# Recognition of a STAS domain by a helical minibinder

The target was a STAS domain-containing protein from Sphingomonadaceae, possibly one domain of a longer chain.

Target sequence: MMRKIVLPARCDRAAAEALLPEFQAALGAGPLSVDASETRQIGQAMLQLLLSARRTGDGATITPSPALLDAARLTGLENALFEGNTV

Starting binder: SEEEIKEIIEERLEDLKEILKEIEREKSPRIRKLAERIVKIVEKVVKSINAEEALRLVETALNLMSDWVESFDDEFLESVLKPLIEIRKKNN

A model of the two together, with the target as the first chain:
Amino acid sequence: MMRKIVLPARCDRAAAEALLPEFQAALGAGPLSVDASETRQIGQAMLQLLLSARRTGDGATITPSPALLDAARLTGLENALFEGNTV
Amino acid sequence: SEEEIKEIIEERLEDLKEILKEIEREKSPRIRKLAERIVKIVEKVVKSINAEEALRLVETALNLMSDWVESFDDEFLESVLKPLIEIRKKNN
Repeated sequence: MMRKIVLPARCDRAAAEALLPEFQAALGAGPLSVDASETRQIGQAMLQLLLSARRTGDGATITPSPALLDAARLTGLENALFEGNTV
Repeated sequence: SEEEIKEIIEERLEDLKEILKEIEREKSPRIRKLAERIVKIVEKVVKSINAEEALRLVETALNLMSDWVESFDDEFLESVLKPLIEIRKKNN
């Protein structure tokens, strides 16, 4: 069963802290889908959380927004976040 | 208008340069190097893309670098990410 986490428009530090338990609960429970399509602002804490979700458990597929793509390109994380979408 | 967007872009670039100065004074060499790279990329790319895309790029860069000044604390980042990293190791 695929789990889905929807990111808010503002993914600041508080949002990352609030979402951490959902990411923990999804770990090991099958493929994770992270929907960031509505995100317009993203900080470093959320970027790190997304990286961890990509590298742990059964992997994660991240649906980006334009702002997330820009942030990933600026920080050199585009491949780490989006390469080889997990099934 | 496009002219109004270009004026906003110039304002945001000045803000970005100010944040870079703060990063150079207060942050680790690794963060300073990343910030310098980001500003160079932004200055180069805004010349070759449309105004709306350029504004989004500059605002995204400004938000990230402001976040580093305000919230980039190695202890904080480790506390947010440590549980995920530890769970991964156990599942290996």

The site was mostly helical. It included the target's Q41 to A45, where a loop entered a helix, the stretch from P66 to T75, and a surface bearing R13, E17, L20, Q48 and L49. The 92-residue binder faced it chiefly with helices 3 and 4.

All structures and outcomes here were computed, and no binding was measured. Each design made one or more swaps in the reference, the best binder up to that point, and was compared with it.

## 1. D67L

The binder's D67, in helix 3, hydrogen-bonded to the backbone of target Q44. Swapping it for leucine was predicted to destabilize the complex severely, and no reliable binding arrangement emerged. Leucine is similar in size but lacks the carboxylate, which probably suited the exposed backbone at the start of this target helix.

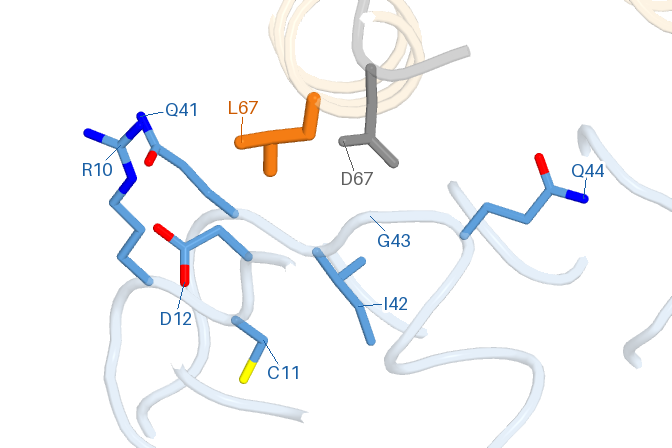
D67L near target Q41, I42, G43 and Q44, with the old side chain gray, the new one orange and target residues blue. The close-ups each come from a single predicted structure, whose polar contacts are dashed; some don't hold up in repeat predictions, and the text doesn't count them.

## 2. L57N

L57, also in the binder's helix 3, rested against target D70 and L74. With asparagine there, the design ranked far worse and could not be placed on the target with confidence. A short, polar amide was presumably a poor cover for the hydrophobic side chain of L74.

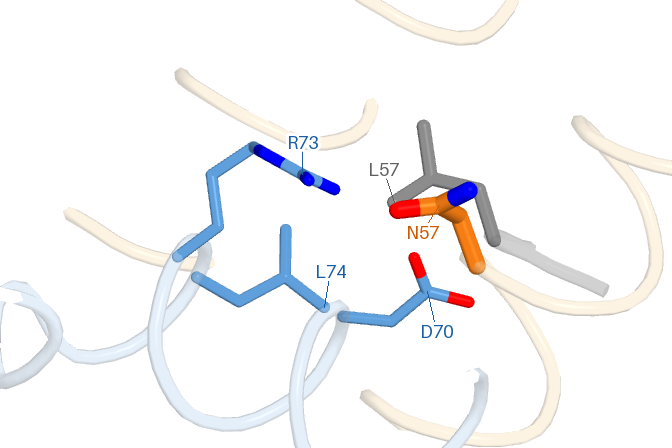
L57N beside target D70, R73 and L74.

## 3. L77F

In the binder's helix 4, L77 only grazed target Q48. The predicted effect of a phenylalanine was negative. The ring settled against target Q44, which the binder's W68 and F72 already contacted, so it may have crowded an occupied spot.

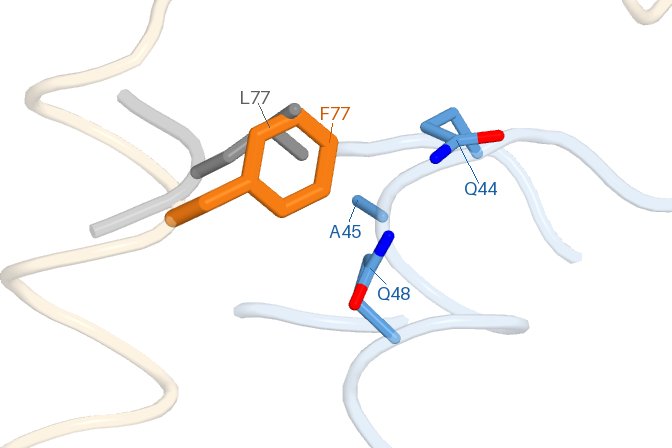
L77F with target Q44, A45 and Q48.

## 4. L84V

Further along helix 4, the binder's L84 leaned on target S52. Shortening it to valine left predicted affinity about the same. Valine still reached S52, suggesting that a smaller aliphatic group sufficed. Elsewhere, binder L34 gained contact with target T75, while binder N63 lost its hydrogen bond to the backbone of target I42. The starting design remained the reference.

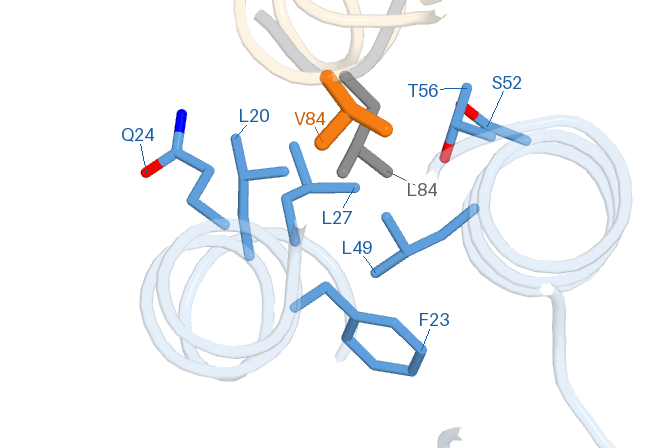
L84V among target L20, Q24, L27, L49 and S52.

## 5. L57I, F76W and I87L

The binder's L57 lay against target D70 and L74. In helix 4, its F76 covered target R13, E17 and A45, while its I87 had no consistent partner. With all three swapped, the design was predicted to bind more weakly.

I57 kept leucine's contacts, and L87 remained unengaged. W76 left R13 and E17 to lie against Q44, A45 and Q48. The larger ring may have fitted the original site poorly, although no swap was tested alone.

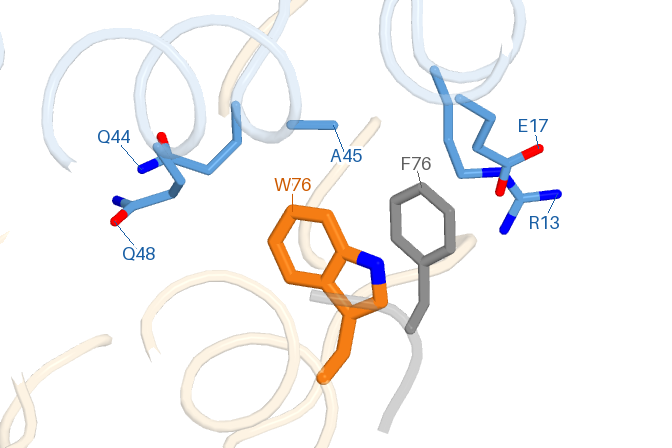
F76W with target R13, E17, Q44, A45 and Q48.

## 6. I38W, N63Q and L81Q

The binder's I38, in helix 2, touched target L74. Its N63, in helix 3, lay against target Q41 and hydrogen-bonded to both Q41 and the I42 backbone. Its L81, in helix 4, met target Q48. Together, the swaps ranked worse.

W38 reached target Q44 and T75, bonding to the latter's backbone, but Q63 had no lasting contact and Q81 merely brushed target S52. Helix 3 also changed partners: binder T60 traded target D70 and A71 for L74, binder R56 left target P66, and binder E53 paired with target R73. The binder seemed to have shifted, with new contacts failing to repay the old.

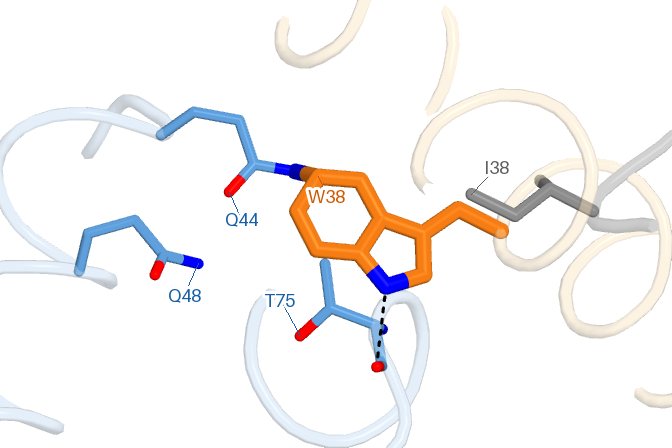
I38W near target Q44, Q48 and T75, with the old binder laid onto the new pose.

## 7. L64S

L64, in the binder's helix 3, sat against target G43 and A71. Predicted affinity was far lower with serine, and the model found no convincing complex. Glycine and alanine leave room for a partner's side chain, and leucine probably filled that space in a way a small, polar residue could not.

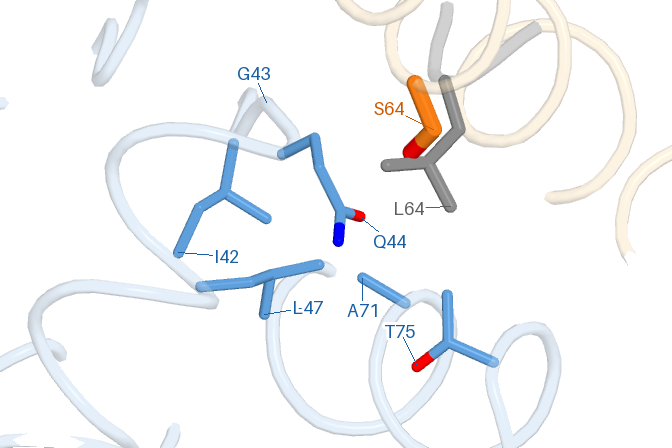
L64S facing target G43, Q44, L47, A71 and T75.

## 8. L34Q, L64Y and F72H

The binder's L34, in helix 2, lightly touched target L74 and T75. Its L64 met target G43 and A71, and its loop residue F72 rested on target Q44. The combined swaps were predicted to destabilize the complex greatly.

Y64 contacted target G43, Q44, L47 and T75 but not A71, while Q34 only skimmed Q44 and H72 only skimmed target R13. Binder N63 lost its bond to the target backbone. Tyrosine may have been too bulky, but the other swaps also removed hydrophobic side chains and could share the blame.

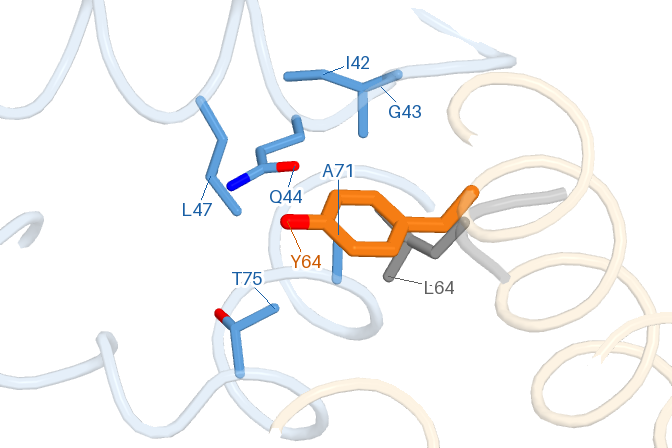
L64Y amid target G43, Q44, L47, A71 and T75.

## 9. N63D

The binder's N63 hydrogen-bonded to target Q41 and the I42 backbone. An aspartate in its place was predicted to bind more weakly. D63 still touched Q41, but both bonds disappeared. Because the two side chains have nearly the same shape, the loss pointed to asparagine's ability to donate hydrogen bonds, or to a cost of the added charge.

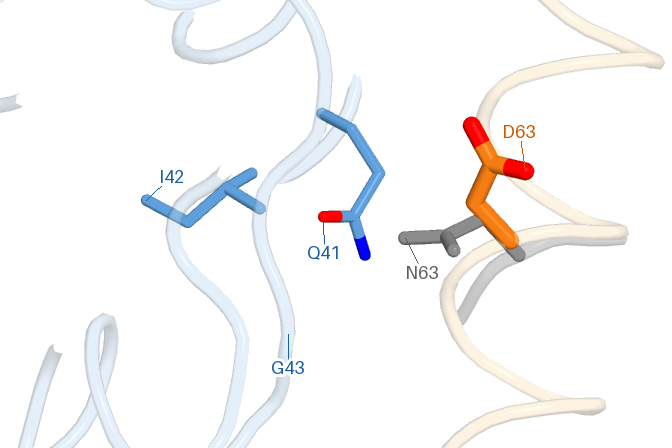
N63D next to target Q41, I42 and G43.

## 10. V45E

V45, in the binder's helix 2, made no regular contact with the target. The predicted effect of swapping it for glutamate was positive. E45 formed a salt bridge with target R73, apparently supplying the reach and complementary charge that valine lacked. This design became the reference.

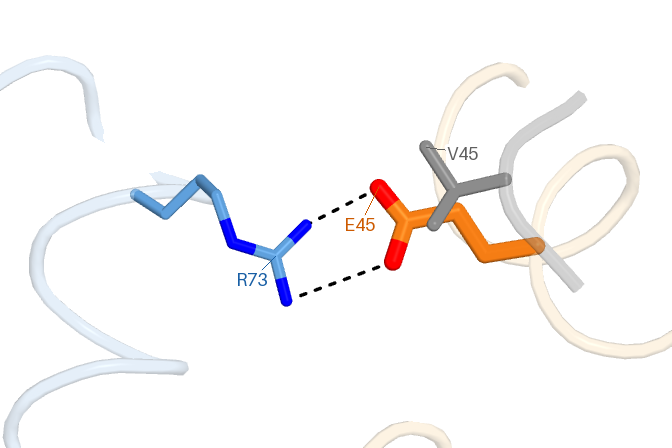
V45E opposite target R73.

## 11. L57V, F76Y and V80F

In the reference, the binder's L57 contacted target D70 and L74, its F76 met target R13 and A45, and its V80, in helix 4, met target Q48 and L49. With the three swaps, the design was predicted to bind more tightly, and all were carried forward.

F80 spread across target A16, E17, L20, A45 and L49, a largely nonpolar patch suited to a broad ring. Y76 stayed against R13 and added a hydrogen bond to E17, while V57 retained only light contact. Binder L64 also reached L74, and the backbones of binder L64 and E70 bonded to target Q44 and R13, respectively. The aromatic swaps were plausible sources of the gain, but neither was isolated.

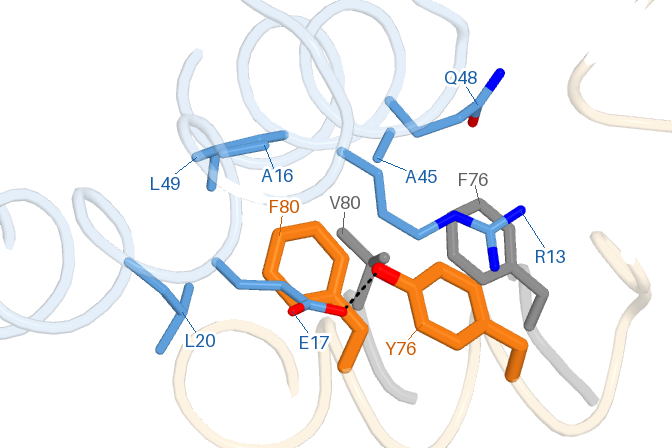
V80F and F76Y with target R13, A16, E17, L20, A45 and L49.

## 12. S71G

The binder's S71, in the loop after helix 3, made only glancing contact with target R13. The glycine version ranked better and became the reference. G71 touched R13 just as lightly, so contacts did not explain the gain. Glycine may have let the loop turn with less strain.

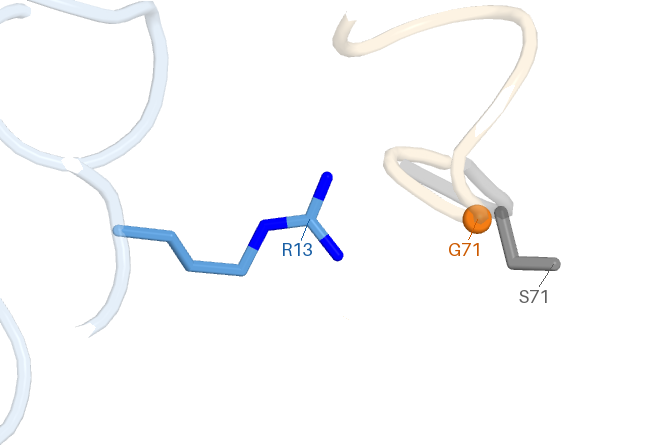
S71G near target R13.

## 13. V57K, T60V and D67E

Along the binder's helix 3, V57 brushed target D70, R73 and L74, and T60 lay against target D70, A71 and L74. Binder D67 now held target R13 through a salt bridge and a backbone hydrogen bond, besides engaging target Q44. Swapping all three lowered predicted affinity.

K57 formed a salt bridge with D70, and V60 exchanged L74 for target A67. E67 bonded to the backbone of target Q44 and A45 but lost R13, while binder N63 lost its bond to target Q41. The longer acid may have disturbed this polar network, though its share of the effect was uncertain.

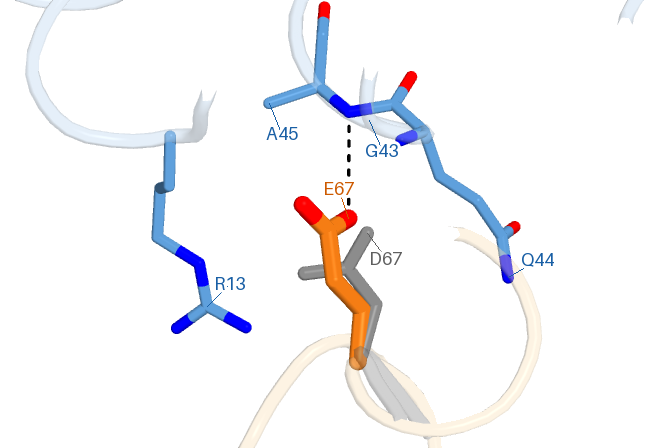
D67E with target R13, G43, Q44 and A45.

## 14. W68L, F72V and F80M

The binder's W68, in helix 3, rested on target Q44, its F72 on Q44 and A45, and its F80 on the patch around target L20. Replacing all three rings was predicted to destabilize the complex.

L68 and V72 kept the same partners, but M80 retained only A45. Binder D67 lost its links to target R13, and binder L64 its backbone bond to Q44. Reduced coverage of the patch was one likely cost, which new contacts from binder L34 and R37 did not offset.

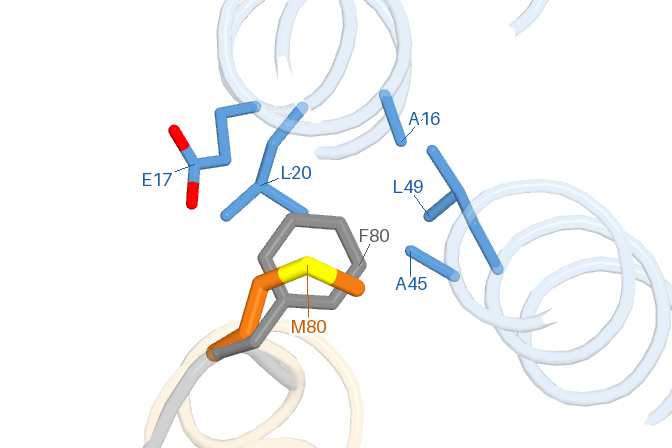
F80M over target A16, E17, L20, A45 and L49.

## 15. A61W

A61, in the binder's helix 3, lay just within reach of target L74. With tryptophan, the design ranked far worse, and its placement on the target became uncertain. There was probably no room for an indole, which could have pushed the partners apart or disrupted the binder's own core.

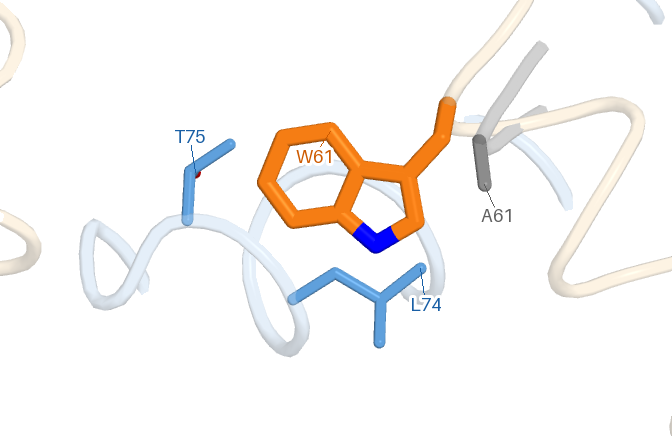
A61W beside target L74 and T75.

## 16. D67T

The binder's D67 linked target R13 with the Q44 backbone. The predicted effect of threonine was strongly negative. T67 still touched Q44 and bonded to its backbone, but the links to R13 vanished, as did binder L64's bond to Q44. New contacts from binder L84 to target F23 and L49 did not compensate. As with leucine, the missing carboxylate was the likely cause: a neutral hydrogen bond appeared insufficient.

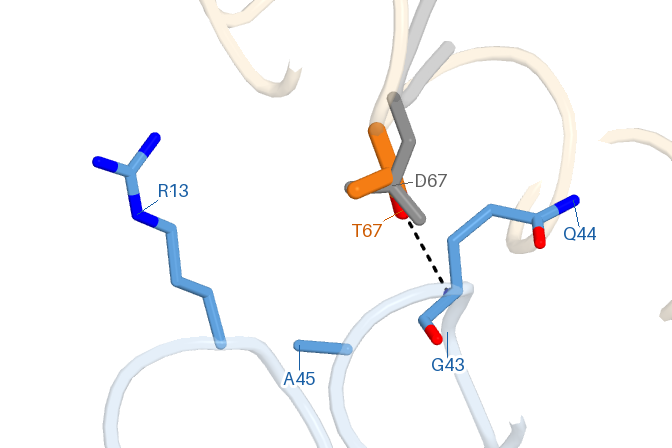
D67T with target R13, G43, Q44 and A45.

## The resulting binder

Design 12 was the best overall, carrying V45E, L57V, S71G, F76Y and V80F. It ranked far better than the start, and its interface was predicted with confidence.

Final binder: SEEEIKEIIEERLEDLKEILKEIEREKSPRIRKLAERIVKIVEKEVKSINAEEALRVVETALNLMSDWVEGFDDEYLESFLKPLIEIRKKNN

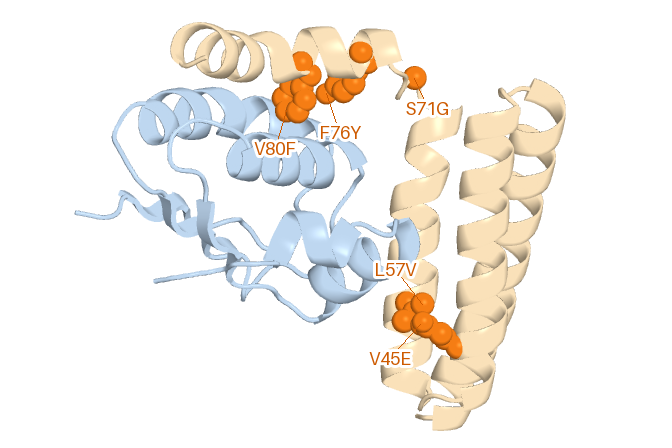
The final complex, with the target pale blue, the binder pale orange and side chains that differ from the start shown as orange spheres.

## What the predictions favored

Helix 3 anchored the modelled interface. The predictions favored a short acid at binder position 67, between target R13 and the Q44 backbone, an asparagine at 63 for target Q41, and a leucine at 64 against target G43, A71 and L74. Near L74, they favored a small residue at binder position 61 and an aliphatic one at 57.

Around that center, the preferred binder had glutamate at 45 to pair with target R73 and glycine in the loop at 71. It also had tyrosine at 76 for target R13 and E17 and phenylalanine at 80 for the patch around target L20, although those two were introduced only as part of a group. Binder position 84 accepted leucine or valine.

The predictions argued against removing the charge at binder position 67, adding one at 63, placing small polar residues at 57 or 64, or introducing rings at 61 or 77. New contacts tended not to help when they came at the expense of the central ones.